# A nanobody against the quinol monooxygenase YgiN

Our starting design was a nanobody of 118 residues that lay against its target, the quinol monooxygenase YgiN from Solirubrobacter, using CDR3 and one face of its framework.

The nanobody began as: QVQLVESGGGLVQPGGSLRLSCAASGFTFRGYDMNWYRQVPGQGLEWVTSIDFYGKTAYADSVKGRFTVSRDNPKSTVSLQMNSLKPEDTGVYYCMAQNSEMIEIQHWGQGTQVTVSS

The target was: MAYDPPVPESVLAITRIHGLAGRRDELRALMQATERAVAQEAGCRTYRFAAMLDDPDEYVHVQEWADEAAWVAHQRSTAFRDYQQALFDLLARPSDMEVHRGATRSRPEPSGLPDPRALD

Predicted structure:
């Protein structure tokens, strides 16, 4: 039996972002440009911004990286530096970030078992 | 529990001075670059000054010569001496710790109000 090396530990980071109402179009344009640029980075699994349903100036940013090294490389990229440099002027208050390491990405399977009433 | 707590804000007349302090806990303070930002309601966050983990300082042009940042690693504090205060310095002052190796890791305090008014 061949040795299966450990799976690299993924990184999931979730950030709440509070935009200035008067700068909404600028912030959303920055976010969209950043999504496009970051999607090309190695190890990027998810990099998406979403506005909250009840406040168009409150956002959740979800980023997922294949491993820590990919996230470190992202932080050194031009895309990240450009985003961070522009972001703070567009905020109503500081962002709040949480990081989860060791998260396992999975897609829940539909039950492989037939309906109990259909079993023999 | 990561925490940054600013203190020392208040009301001061133009030309006056204040000293802000930021007390850090729950992380390895020496490994972080420390920053001060300020904000007037309805405006973005404005960078004021930084002191990196080596102790090298940088200042926004609007505060050079009037503000001095310092850090005390044994006490896990960063301080901002603000002299010759102007009405334009009014705002909420935030302390921010940025990890020197993982620069997206940032911790923010709750802010302390500085009001410069006659």

Every structure here was predicted, and every effect on binding was computed from those models rather than measured. Residues are numbered sequentially along each chain, not by an antibody scheme.

In the binder's framework, Tyr37, Leu45, Tyr94 and Trp108 covered a hydrophobic patch formed by target Phe88, Leu91 and Pro94. Binder Gln39 hydrogen-bonded to the target backbone at Leu91 and Ala92.

In CDR3, Met102 rested on target Trp71 and Val72. Ile103 lay against target Gln75 and Phe80, with a hydrogen bond from its backbone to Gln75. Binder Glu104 hydrogen-bonded to target Gln63 and Trp71 and, through its backbone, to Gln75, while packing among Trp71, Gln75, Phe80 and Met97. Further along the loop, Ile105 touched target Trp71 and Gln106 hydrogen-bonded to target Gln84.

Each design was compared with the best one so far, which we will call the parent sequence. Mutations always refer to the binder.

## CDR3 and the helical face of the target

The first design combined I103E, E104Y and Q106H, and it scored far below the parent sequence. No reliable binding pose emerged, so we had no new contacts to inspect. All three original residues had made hydrogen bonds to the target, and we could not tell which mutation mattered most.

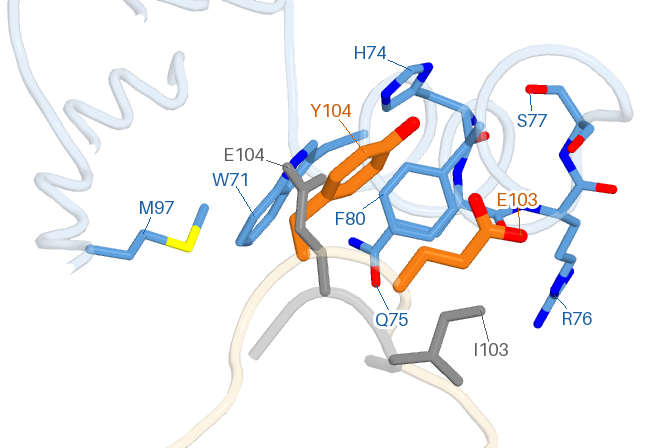
E104Y and I103E are laid onto the earlier pose near target Trp71, Gln75 and Phe80, with old side chains gray, new ones orange and target residues blue. The close-ups each come from a single predicted structure, whose polar contacts are dashed; a bond that most other predictions lack is treated as absent in the text.

Next came Y54G, S100T and E101Y, which together gave a better predicted binder and were carried forward. None of these positions had held a steady contact before. Now Tyr101 lay against target Val72, and its backbone hydrogen-bonded to target Arg76. An aromatic ring covering a small hydrophobic side chain was a plausible source of the gain, although the other two mutations may have contributed.

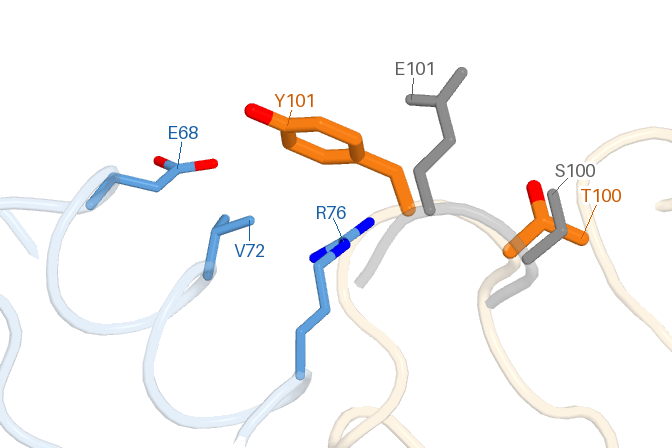
E101Y and S100T are shown with target Glu68, Val72 and Arg76.

With G54F, Q98N and I103P, the design was a far poorer predicted binder, and its placement was uncertain. In the parent sequence, Gly54 had no regular partner and Gln98 only grazed target Gln84. Proline restricts the backbone and lacks an amide hydrogen, so it may have disturbed the bond to target Gln75, but its effect was not isolated.

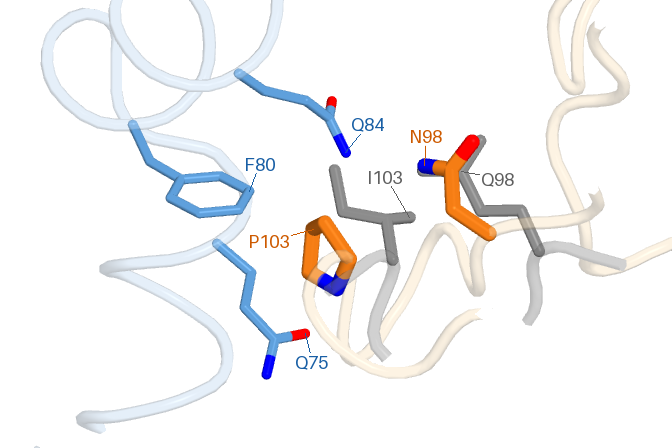
I103P and Q98N are shown with target Gln75, Phe80 and Gln84.

Pairing R30N with I103P also scored far below the parent sequence. Here the nanobody adopted a different pose, with residue 103 leaving target Gln75 and Phe80 for Ser95, Asp96 and Met97. Binder position 30 had no lasting contact before or after, and either mutation could have contributed to the move.

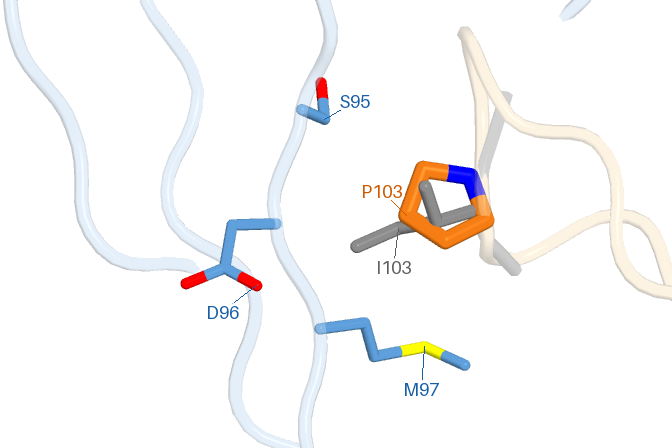
I103P is shown near target Ser95, Asp96 and Met97, with the old binder laid onto the new pose.

The combination of Y101R, M102F and I103W was expected to reduce affinity greatly. These three neighbors had covered target Glu68, Trp71, Val72, Gln75 and Phe80, and after the mutations no dependable pose was found. Two bulkier rings and a new charge may have been too much for that surface.

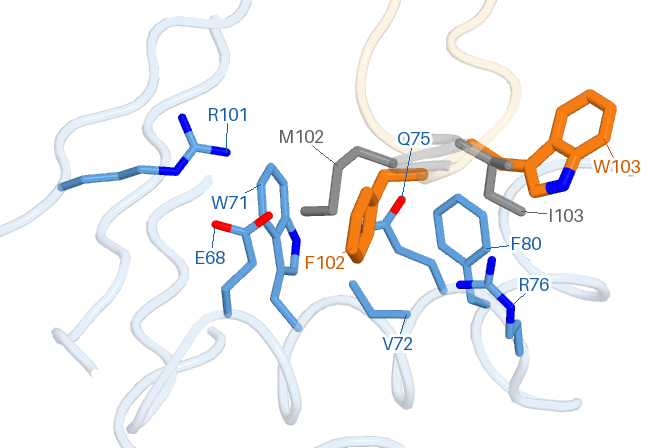
M102F and I103W are laid onto the earlier pose beside target Trp71, Val72, Gln75 and Phe80.

I103Y alone gave a poorer predicted binder. Tyrosine kept the backbone hydrogen bond to target Gln75 but leaned on Arg76 instead of Phe80, and binder Glu104 stopped packing against target Trp71. This suggested that an aliphatic side chain fitted beside Phe80 more comfortably than a long ring with a polar tip.

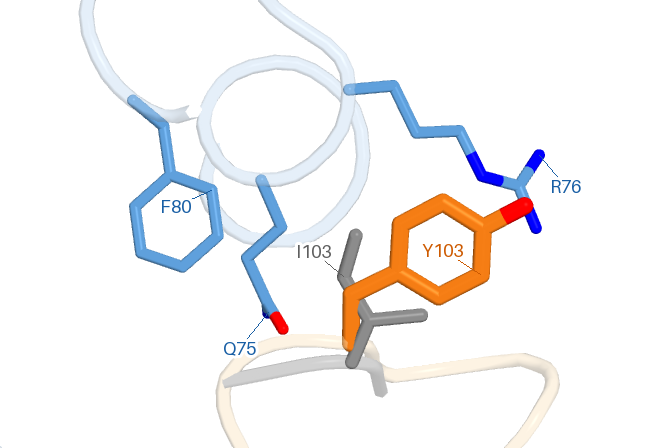
I103Y is shown with target Gln75, Arg76 and Phe80.

Then F53D was paired with I103P. This design scored above the parent sequence and replaced it. Pro103 still touched target Gln75, but without the hydrogen bond or the Phe80 contact, and binder position 53 had no steady partner either way. The contacts did not explain the gain. Notice, though, how differently the same proline fared with different companion mutations.

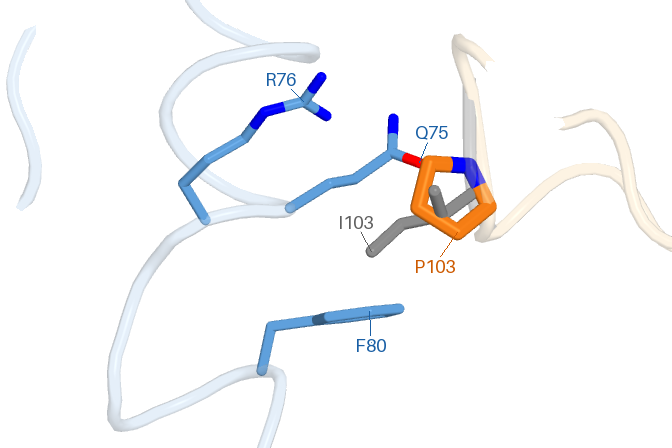
I103P is shown with target Gln75, Arg76 and Phe80.

A design carrying Y101E, M102A and Q106D was a much poorer predicted binder. Asp106 hydrogen-bonded to target Gln84, but Glu101 and Ala102 merely brushed target Arg76, giving up the packing around Glu68, Trp71 and Val72. Binder Glu104 also lost its hydrogen bonds to target Gln63 and Trp71. Perhaps the two large side chains had helped hold that glutamate in place.

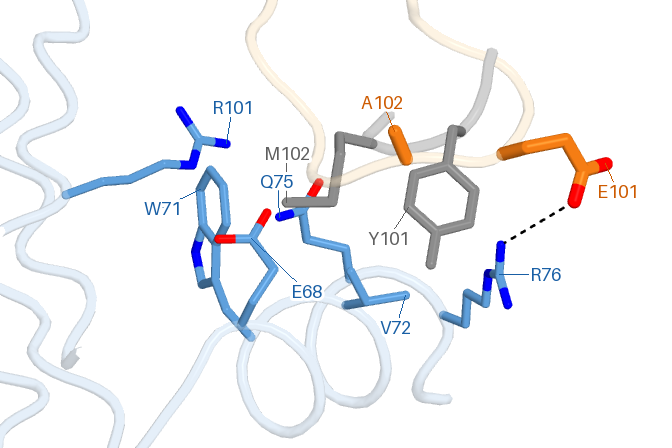
M102A and Y101E are shown with target Glu68, Trp71, Val72 and Arg76.

## The CDR1 loop

T28S scored about level with the parent sequence and was not kept. Neither threonine nor serine made a consistent contact with the target, so removing a methyl group here probably left the interface undisturbed.

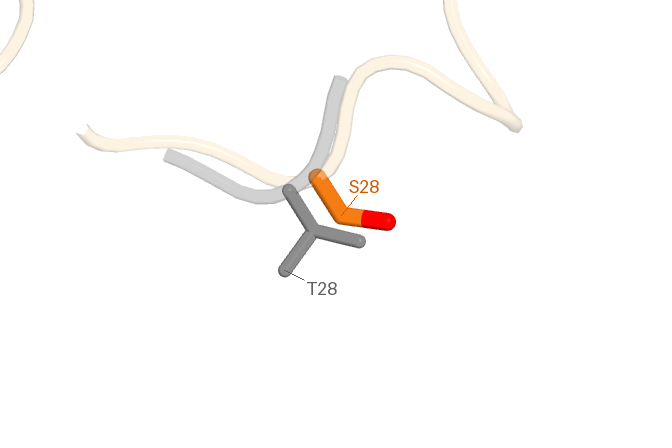
T28S is shown with no target residue close enough to be drawn.

## CDR3 around target Trp71, Gln75 and Phe80

Together, Y101H, P103S and E104S were expected to reduce affinity. Both serines hydrogen-bonded to target Gln75, but Ser104 lacked the glutamate's links to target Gln63, Trp71 and Met97. His101 lost the packing on target Val72 and only skimmed Arg76. Extra bonds to Gln75 apparently could not make up for the reach of the longer side chains.

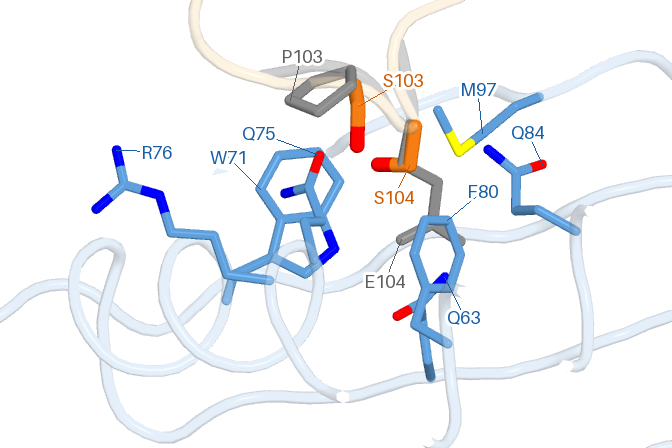
E104S and P103S are shown with target Gln63, Trp71, Gln75 and Phe80.

The single mutation P103L gave a better predicted binder, which became the parent sequence. Where proline had only touched target Gln75, leucine recovered both the backbone hydrogen bond to it and the packing against Phe80. The likely reason was that leucine offered a free backbone amide along with a hydrophobic side chain of suitable length.

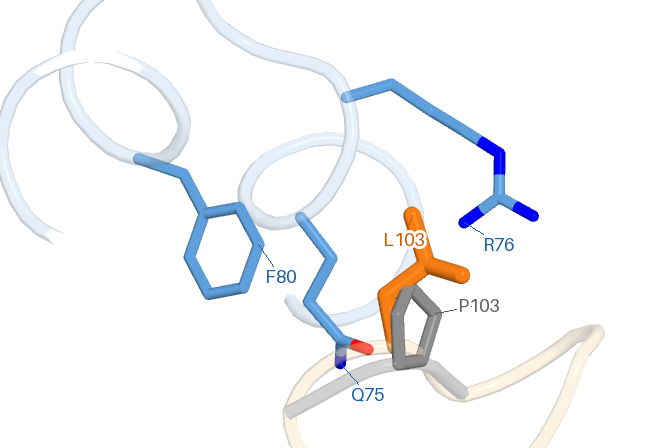
P103L is shown with target Gln75, Arg76 and Phe80.

M96F, Y101L and L103Y together scored far below this parent sequence. Phe96 made fuller contact with target Phe88, and Tyr103 added target Arg76 to leucine's partners. Leu101 kept its backbone bond to Arg76 but lost target Val72. That loss, or strain from the new rings, may have outweighed the added contacts.

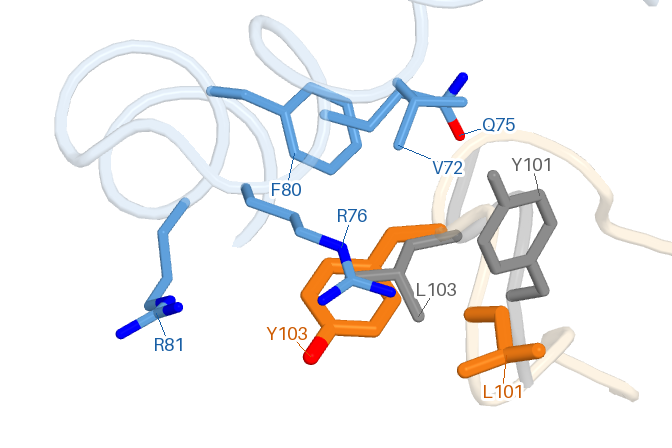
L103Y and Y101L are shown with target Val72, Gln75, Arg76 and Phe80.

On its own, L103Y was expected to reduce affinity sharply. The contacts with target Gln75 survived, while the packing on Phe80 disappeared. Since tyrosine had reached Phe80 in the previous design, which also fared badly, an awkward overall fit seemed a safer inference than one missing contact.

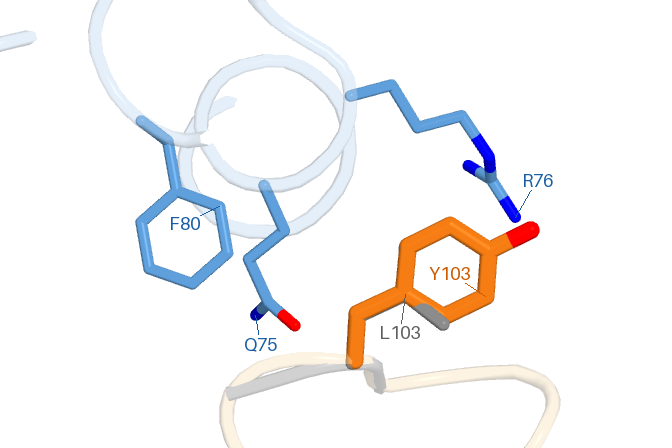
L103Y is shown with target Gln75, Arg76 and Phe80.

I105G produced a far poorer predicted binder, with no trustworthy pose. Ile105 had made only a glancing contact with target Trp71 in the parent sequence, hardly enough to explain this. Glycine makes a backbone much more flexible, so the isoleucine may have been supporting the shape of CDR3.

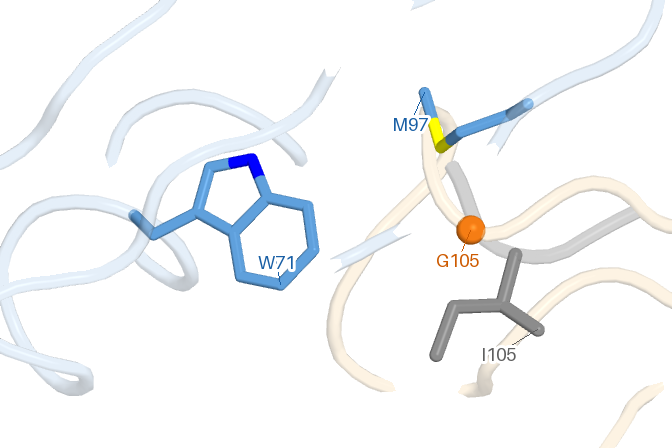
I105G is shown with target Trp71 and Met97.

With E104T, the design scored far below the parent sequence. Threonine packed among target Trp71, Gln75, Phe80 and Met97 and kept the backbone bond to Gln75, but the hydrogen bonds to Gln63 and Trp71 were gone. Binder Leu103 also came away from target Phe80. The site seemed to need glutamate's length and its hydrogen-bond-accepting carboxylate.

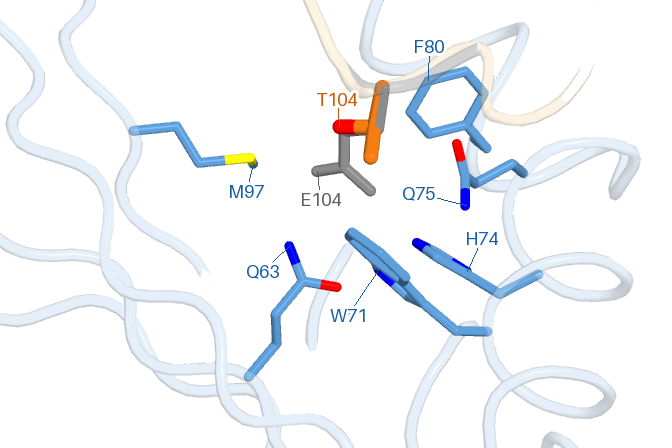
E104T is shown with target Gln63, Trp71, Gln75, Phe80 and Met97.

Y101F with L103T made a poorer predicted binder. Phe101 reproduced tyrosine's contacts, whereas Thr103 lost the backbone bond and sat only loosely by target Gln75, Phe80 and Gln84. Nearby, Met102 shifted from target Glu68 to Gln75, Glu104 stopped packing on Gln75, and Gln106 lost its bond to target Gln84. The contacts pointed toward the short, polar threonine, though it was not tested alone.

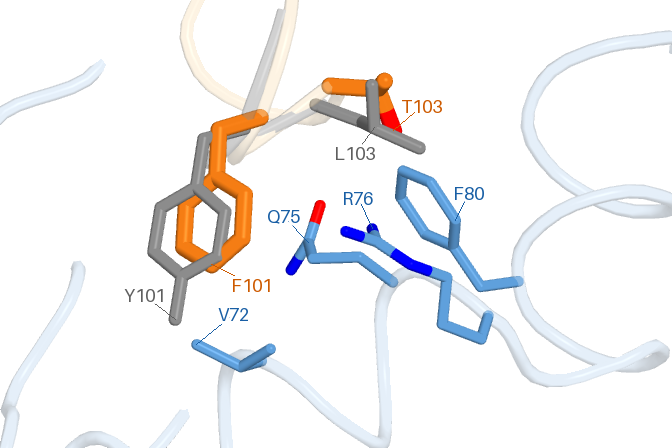
L103T and Y101F are shown with target Val72, Gln75, Arg76 and Phe80.

M102L left predicted affinity essentially unchanged, so methionine stayed. Leucine held on to target Glu68 and Trp71 while losing Val72. Another medium-sized hydrophobic side chain could apparently do much the same job.

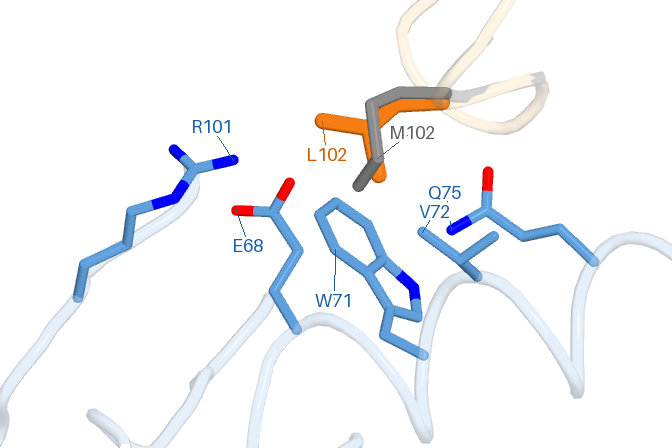
M102L is shown with target Glu68, Trp71 and Val72.

L103W and Q106N together were expected to reduce affinity by a large margin. Trp103 kept leucine's contacts, adding packing on target Arg81 and a backbone bond to Gln84, and Asn106 preserved its own bond to Gln84. Binder Met96 settled onto target Phe88, and Met102 traded target Glu68 for Gln75. These contacts offered no clear explanation, although the result matched the other designs with a large ring at 103.

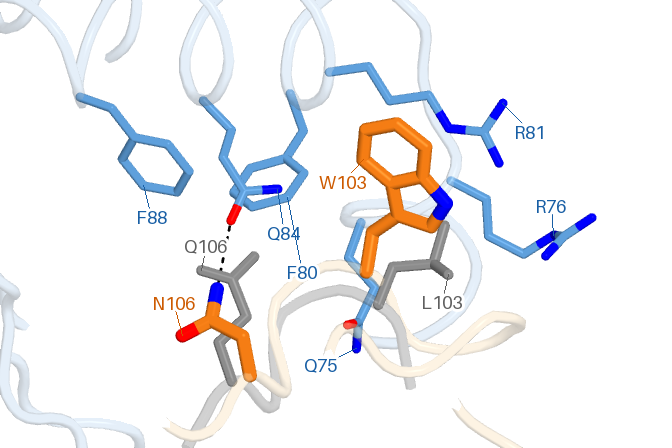
L103W and Q106N are shown with target Gln75, Phe80, Arg81 and Gln84.

## The whole interface

The best design overall was the one produced by P103L. It differed from the start by F53D, Y54G, S100T, E101Y and I103L, and it was a far better predicted binder, with a confidently modelled interface.

Its sequence was: QVQLVESGGGLVQPGGSLRLSCAASGFTFRGYDMNWYRQVPGQGLEWVTSIDDGGKTAYADSVKGRFTVSRDNPKSTVSLQMNSLKPEDTGVYYCMAQNTYMLEIQHWGQGTQVTVSS

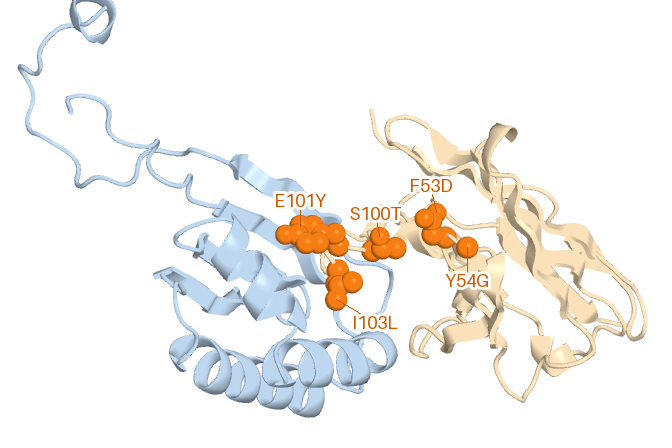
The final complex is shown with the target pale blue, the binder pale orange and the side chains that differ from the start as orange spheres.

So what did this target want from a binder? Around target Phe88 and Pro94, the models retained the binder's hydrophobic Tyr37, Leu45, Tyr94 and Trp108, with Gln39 bonding to the target backbone, although none of these was varied.

In CDR3, the predictions favored a ring such as tyrosine at 101 over target Val72, and methionine or leucine at 102 against target Trp71. At 103 they favored an aliphatic residue such as leucine, touching target Phe80 with its backbone free to bond to Gln75. They preferred glutamate at 104, reaching target Gln63 and Trp71, and the best design kept Ile105 and the hydrogen bond from Gln106 to target Gln84.

The predictions disfavored large aromatics at 103, short side chains at 104, glycine at 105, and stripping the packing from 101 and 102 together. They favored a loop that preserved this particular fit over one that simply touched more of the target.